# Nanobody mutations at the surface of a Chloroflexota BMC domain protein

## The starting complex

The starting design was a 119-residue nanobody (VHH) directed at a BMC domain-containing protein from Chloroflexota. All structures and outcomes described here were computed, and none was measured in a laboratory.

Target sequence: MKGEQIMARTVGIIESRSLVDLMEATDRASKSADVRFVRYERIGEGRVATVMEGDIANLQIALEAARNGHHENGISTRLLTNVDPGLLGVFGLPGGKPWRW

Starting binder sequence: QVQLQESGGGLVQAGGSLRLSCAASGSISSFDILGWYRQAPGKLRELVAAIVNDGSTYYADSVKGRFTISRDNAKNTVYLQMNSLKAEDTAVYYCNAWREVGRQFVPYWGQGTQVTVSS

A model of the two together, with the target as the first chain:
Amino acid sequence: MKGEQIMARTVGIIESRSLVDLMEATDRASKSADVRFVRYERIGEGRVATVMEGDIANLQIALEAARNGHHENGISTRLLTNVDPGLLGVFGLPGGKPWRW
Amino acid sequence: QVQLQESGGGLVQAGGSLRLSCAASGSISSFDILGWYRQAPGKLRELVAAIVNDGSTYYADSVKGRFTISRDNAKNTVYLQMNSLKAEDTAVYYCNAWREVGRQFVPYWGQGTQVTVSS
């Protein structure tokens, strides 16, 4: 009998072409709901992203807040469900370790 | 490896001004983002101001018009000029920088400097 279960994770992604706008949108998202910042990363084609983790309801609130900024710069968001915890390292550098605050 | 060291914090009356400095042990021109965060007791760390290597800046709504971030690449120093200070600005202020390594942005943090605004 196993004493614990590996929990699938829900991940929120905030995307932008502007790193400063991404930082602002991430700050709004973090203040609006109980979500955890994981990392910033470059995702190609001049775009950057924030990876966040939390439950689905909180991520939906946070991602809505990220989209509702004062910008014309095209903040986009995605919600990824059932993310294998081991794959969270794949969103970062080779080796996949999250940064400490 | 770059280290960041803040200075310039202290006690100041409401309405007063302070300038925070953040000295880097290496070139700040290599960072993609330089910024300041603050954390008051019992609260989450919040972004105050940032300057990106393309010159663009961000300010939290609570500090717009009162705070100015700037950089001096020759001195490897980042500044936060804080004017019209209010009691709600009381916090530990952290210098922060981000550099892209591979596809992740690596953060660097200072140790923090206390700013206390008395009424």

Numbering is sequential along each chain and follows no antibody scheme. Target residues are marked as such; all others are the binder's.

The nanobody spanned a helical face and a neighboring strand. On the helical side, I33 in CDR1, L47 in the framework, and A50, V52 and Y58 in CDR2 covered target L19, V20, M23 and E24, while framework E46 formed a salt bridge with target K31. CDR3 followed the strand, with backbone hydrogen bonds from F105 to target Y40 and from R103 to target R42, and a salt bridge from E100 to target R42.

Each round mutated the parent sequence, meaning the best design up to that point, and was judged against it.

## CDR1 and the helical face

Round 1 introduced I33A, where the isoleucine lay against target L19 and M23. The mutation made the predicted interaction stronger and was carried forward. A33 touched only target M23, but the binder shifted and L47 gained packing and a backbone hydrogen bond with target D27. R103 lost one hydrogen bond to target R42, and F105 left target L19. The smaller side chain may have let the framework settle against the helix.

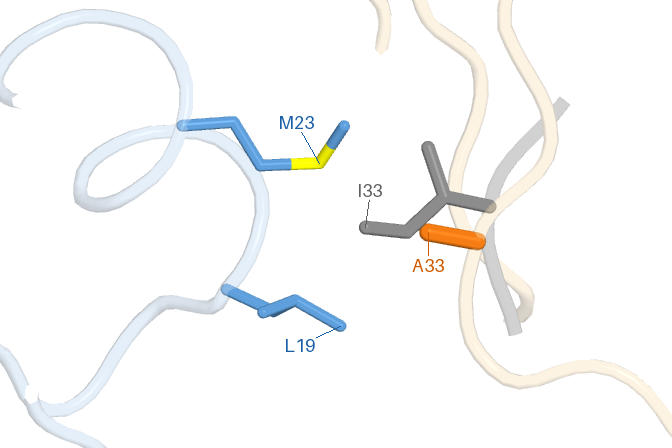
I33A beside target L19 and M23, with the old side chain in gray, the new one in orange and target residues in blue. In every panel, a dashed line is a polar contact in that particular model; a bond that most other predictions lack is treated as absent in the text.

## The CDR loops across helix and strand

Round 2 tested Y58W/P107A. Y58 rested on target E24, and P107, in CDR3, on target P94. The variant was predicted to bind much more weakly than the parent sequence. W58 added target V20, while A107 had no stable partner. The bulky indole may have fitted poorly, or the loop may have missed its proline.

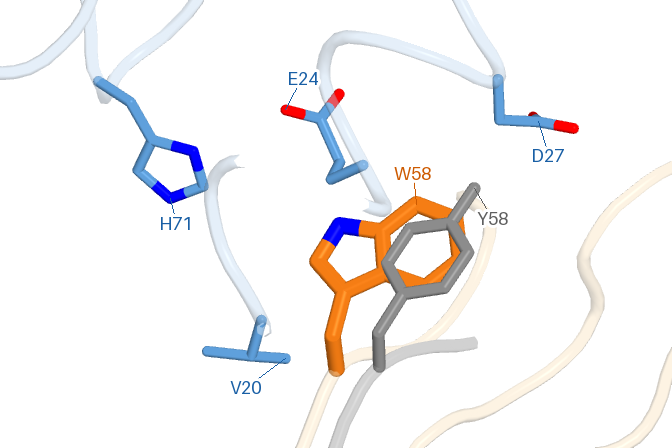
Y58W with target V20, E24, D27 and H71.

Round 3 combined Q104M/F105H. Q104 contacted target R39 and F91, and F105 lay across target Y40, E41, R42 and V48. The parent sequence was expected to remain by far the better binder. The variant could not be placed with confidence, so its contacts are unknown. A polar histidine may be a poor substitute for the broad nonpolar ring, although Q104M could also have contributed.

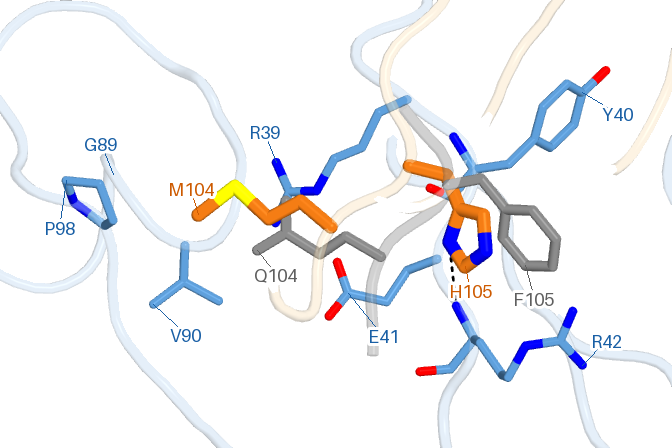
Q104M/F105H with target R39, Y40, E41, R42, G89, V90 and P98.

Round 4 applied A33W/F105Y, replacing the alanine on target M23 and the phenylalanine on the strand. Predicted binding was far looser. W33 reached target L19, M23 and Y40, and Y105 kept the strand contacts and added a hydrogen bond to target R42. However, L47 lost its hold on target D27, suggesting that the added bulk disturbed the seating gained in round 1.

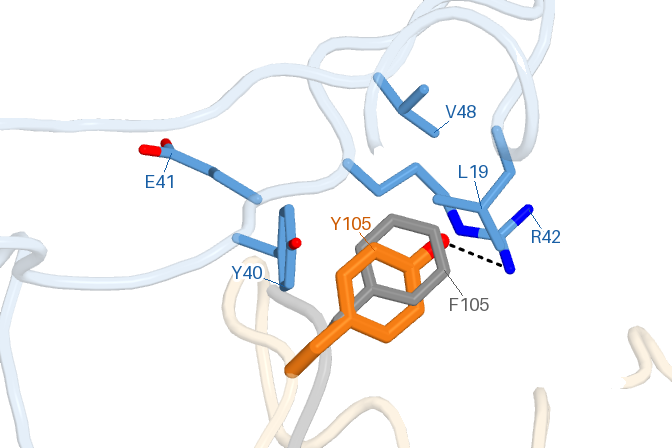
F105Y with target L19, Y40, E41, R42 and V48.

Round 5 tested A50S/E100Y. A50 touched target M23, and E100 paired with target R42. Modelled engagement was impaired. Neither new residue held a steady contact, the binder moved, and the backbone hydrogen bonds of R103 and F105 to the strand disappeared. Losing the charge pair, adding a hydroxyl beside a methionine, or both may have loosened the alignment.

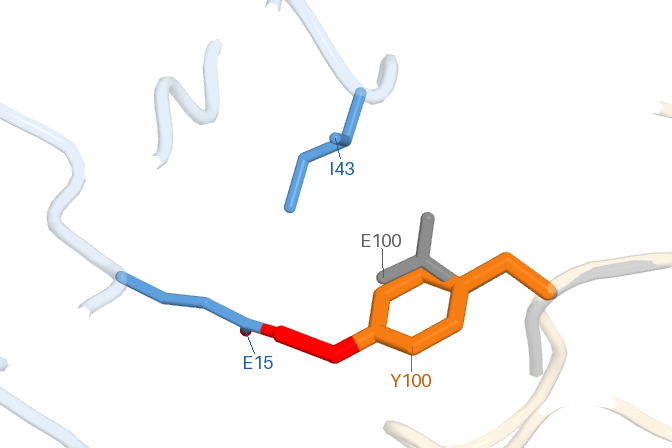
E100Y with target E15 and I43, the old binder overlaid on the new pose.

Round 6 introduced A33V/F105Y, again changing the residues on target M23 and the strand. The predicted interaction became much weaker. V33 and Y105 both reached target L19, and Y105 again hydrogen-bonded to target R42, but A50 lost target M23 and V52 lost target L19. Both tyrosine variants also enlarged position 33, so the hydroxyl could not be blamed alone.

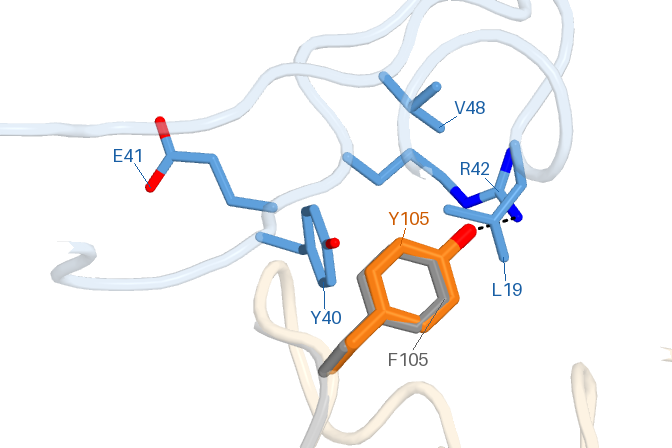
F105Y among target L19, Y40, E41, R42 and V48.

Round 7 paired D32M/F105M. D32, in CDR1, only grazed target L19, whereas F105 spanned target Y40, E41, R42 and V48. The variant was predicted to bind far more weakly. M32 remained peripheral. M105 kept the backbone hydrogen bond and touched target L19 and Y40, but left target E41, R42 and V48. A flexible thioether probably covered this surface less well than a flat ring.

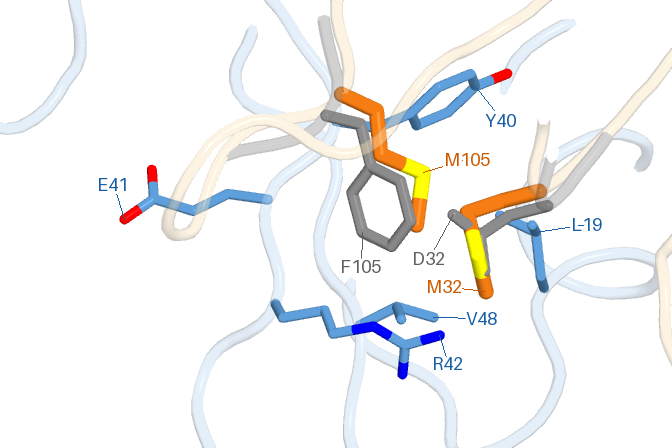
D32M/F105M with target L19, Y40, E41, R42 and V48.

Round 8 tested A33I/R103L. A33 sat on target M23, and R103 made a salt bridge with target E41 besides its backbone bond to target R42. The parent sequence stayed well ahead in predicted binding. I33 regained target L19, and L103 kept the backbone bond but lost the salt bridge. Restoring isoleucine reversed round 1 and probably explained part of the decline, with the lost charge a possible further cost.

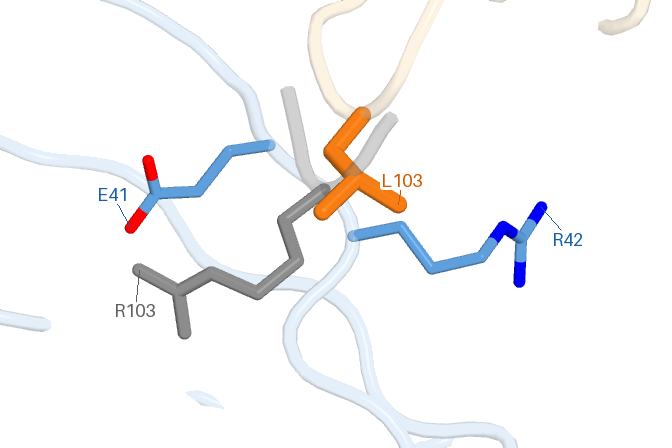
R103L with target E41 and R42.

## CDR3 between helix and strand

Round 9 introduced W98L/P107Q. W98 lay against target F37 and Y40, and P107 against target P94. Predicted binding was tighter, and the variant became the parent sequence. L98 contacted target L19, M23 and Y40, Q107 leaned on target Y40, F105 recovered target L19, and framework L44 met target K31. Leucine plausibly suited the nonpolar patch between helix and strand, though the mutations were not tested separately.

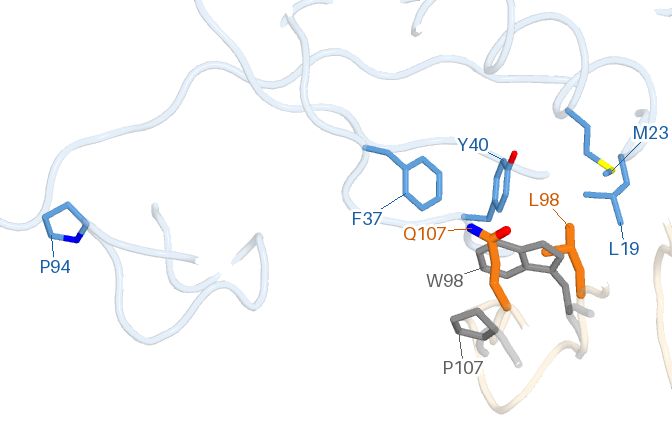
W98L/P107Q with target L19, M23, F37, Y40 and P94.

Round 10 applied E100W/R103Y. Both original residues engaged target R42, E100 through its salt bridge and R103 through its backbone. Modelled engagement was severely impaired. W100 spread over target E41, R42 and V48, while Y103 lost the backbone bond and only brushed target R42. Aromatic packing apparently could not replace these polar links.

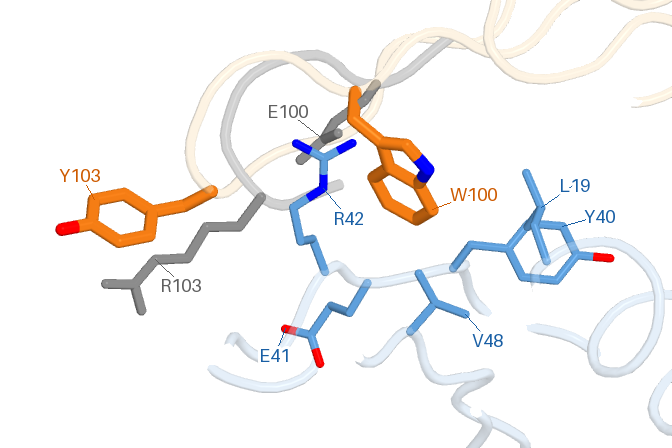
E100W/R103Y with target L19, Y40, E41, R42 and V48.

Round 11 made the single mutation L98F, where leucine touched target L19, M23 and Y40. The predicted interaction was weaker. F98 kept the same partners, but F105 lost target L19. The rigid ring may have crowded its neighbor, consistent with the earlier gain when tryptophan was replaced here.

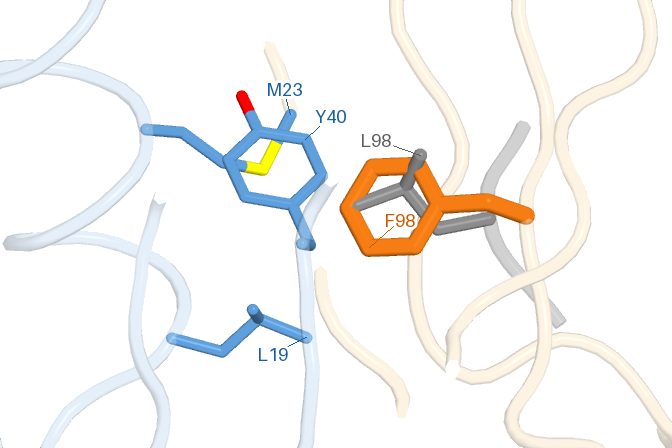
L98F with target L19, M23 and Y40.

## CDR2 and the flanks of CDR3

Round 12 tested Y58H, at the tyrosine resting on target E24. Variant and parent sequence were predicted to bind about equally, and the parent was retained. H58 kept the same contact, suggesting that nothing specific to tyrosine was needed.

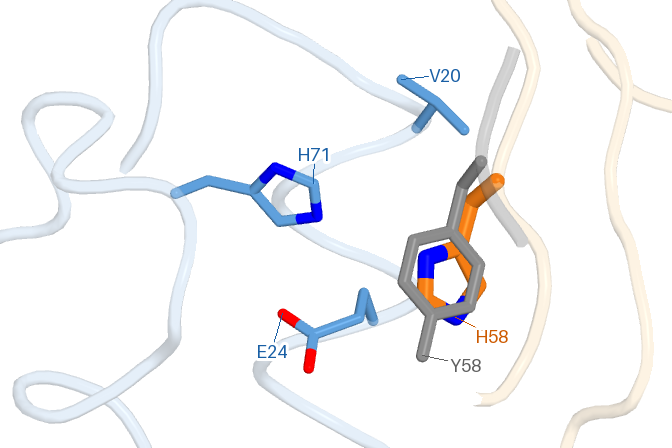
Y58H with target V20, E24 and H71.

Round 13 combined V52S/Y58A, whose original side chains covered target V20 and E24, respectively. The variant was predicted to outperform the parent sequence and replaced it. S52 made only marginal contact with target V20, but A58 and A50 now packed there, and L47 reached target E24. Smaller side chains may have let the helix approach more closely. This apparently outweighed framework D61 nearing the like-charged target E24, A33 leaving target M23, and L44 leaving target K31.

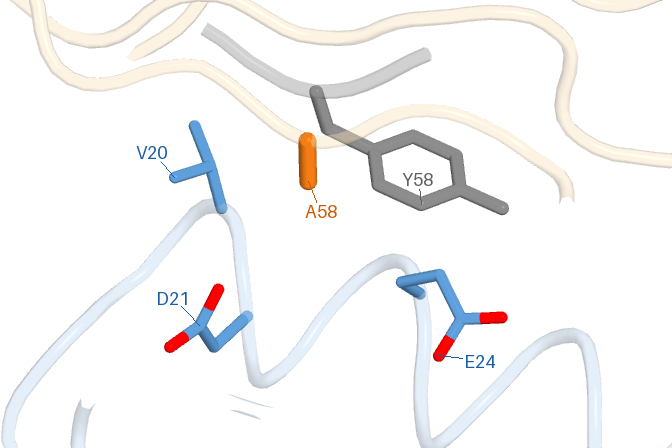
Y58A with target V20, D21 and E24.

Round 14 introduced T57R, at a CDR2 residue that skimmed target V20 and D21. Predicted binding was on par with the parent sequence, which was kept. R57 only skimmed target V20 and formed no salt bridge, so the added charge probably went unused.

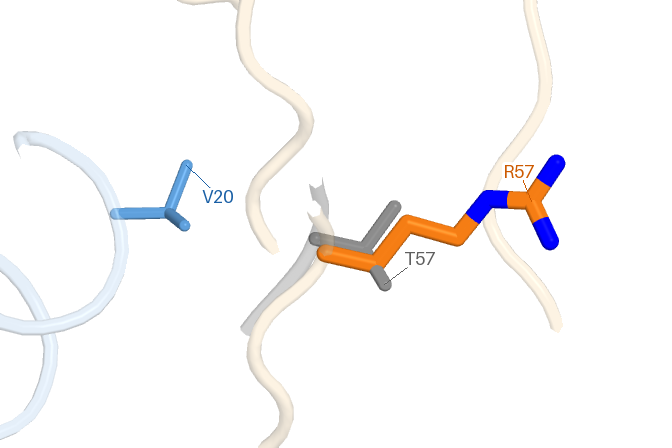
T57R with target V20.

Round 15 tested R103Q. In this parent, R103 held target R42 through its backbone and no longer paired with target E41. Modelled engagement was preserved, and the mutation was not adopted. Q103 made the same backbone bond, suggesting that the positive charge was dispensable in this setting.

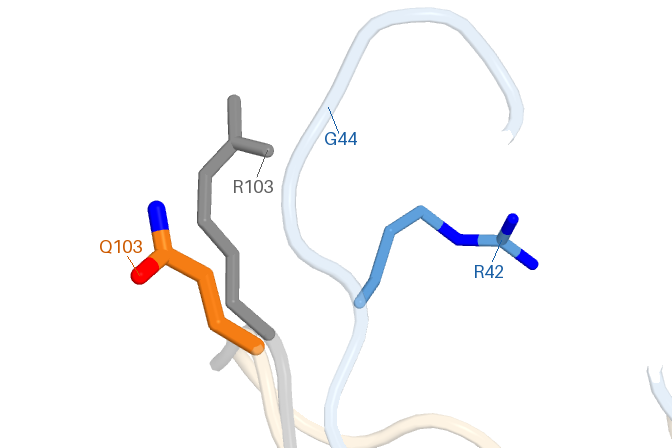
R103Q with target R42 and G44.

Round 16 applied S52G/Q107P, with S52 at the fringe of target V20 and Q107 against target Y40. The predicted interaction was neither stronger nor weaker, and the parent sequence stood. G52 stayed marginal and P107 had no lasting contact, while D32 gained a salt bridge with target R42 and framework Y37 reached target M23. These gains may have offset the loss, or Q107 may have contributed little.

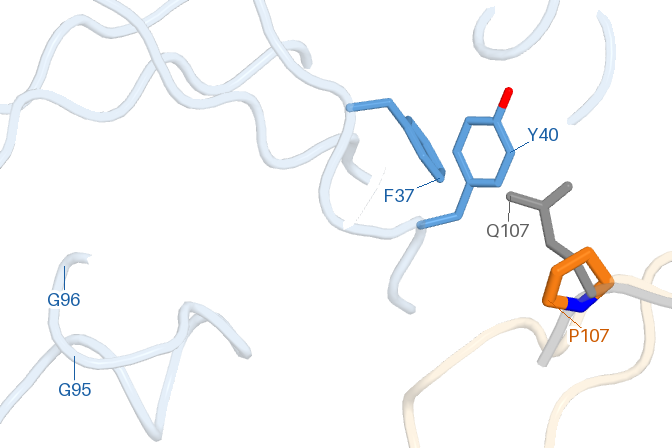
Q107P with target F37, Y40, G95 and G96.

## The interface as a whole

The best design was the round 13 variant, carrying I33A/V52S/Y58A/W98L/P107Q. It had a confidently modelled interface and was predicted to bind far better than the starting design.

Final binder sequence: QVQLQESGGGLVQAGGSLRLSCAASGSISSFDALGWYRQAPGKLRELVAAISNDGSTAYADSVKGRFTISRDNAKNTVYLQMNSLKAEDTAVYYCNALREVGRQFVQYWGQGTQVTVSS

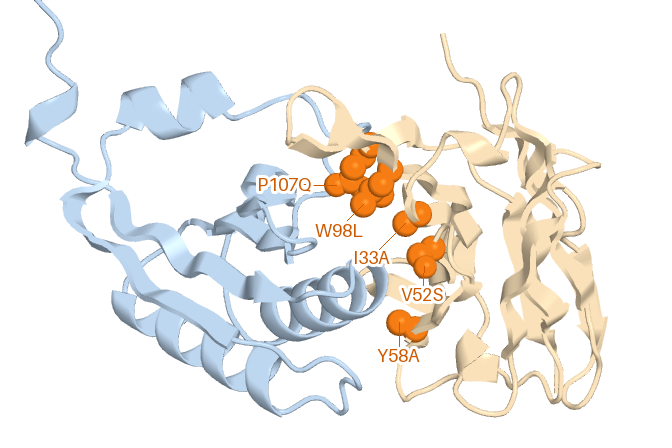
The final complex, with the target in pale blue, the binder in pale orange and side chains that differ from the start as orange spheres.

Against the helical face of this target, the predictions favor small side chains: alanine at 33 and, as a pair, serine at 52 and alanine at 58. In the best design, A50 and L47 covered target V20, M23, E24 and D27, while E46 and D61 formed salt bridges with target K31 and R28. Between helix and strand, they favor leucine over an aromatic ring at 98, facing target L19, M23 and Y40.

Along the strand, they favor keeping phenylalanine at 105, glutamate at 100 opposite target R42, and the backbone hydrogen bonds from 103 and 105. Every replacement of F105 or E100 lowered predicted binding, though always alongside another mutation. Positions 57, 103 and 107 tolerated some variation.

The changes to avoid are added bulk at 33 or 98, loss of the E100 charge pair, and anything that pulls CDR3 off the strand. Larger side chains often touched more of the target yet lowered predicted binding, so the fit of the whole interface was a better guide than the reach of any one residue.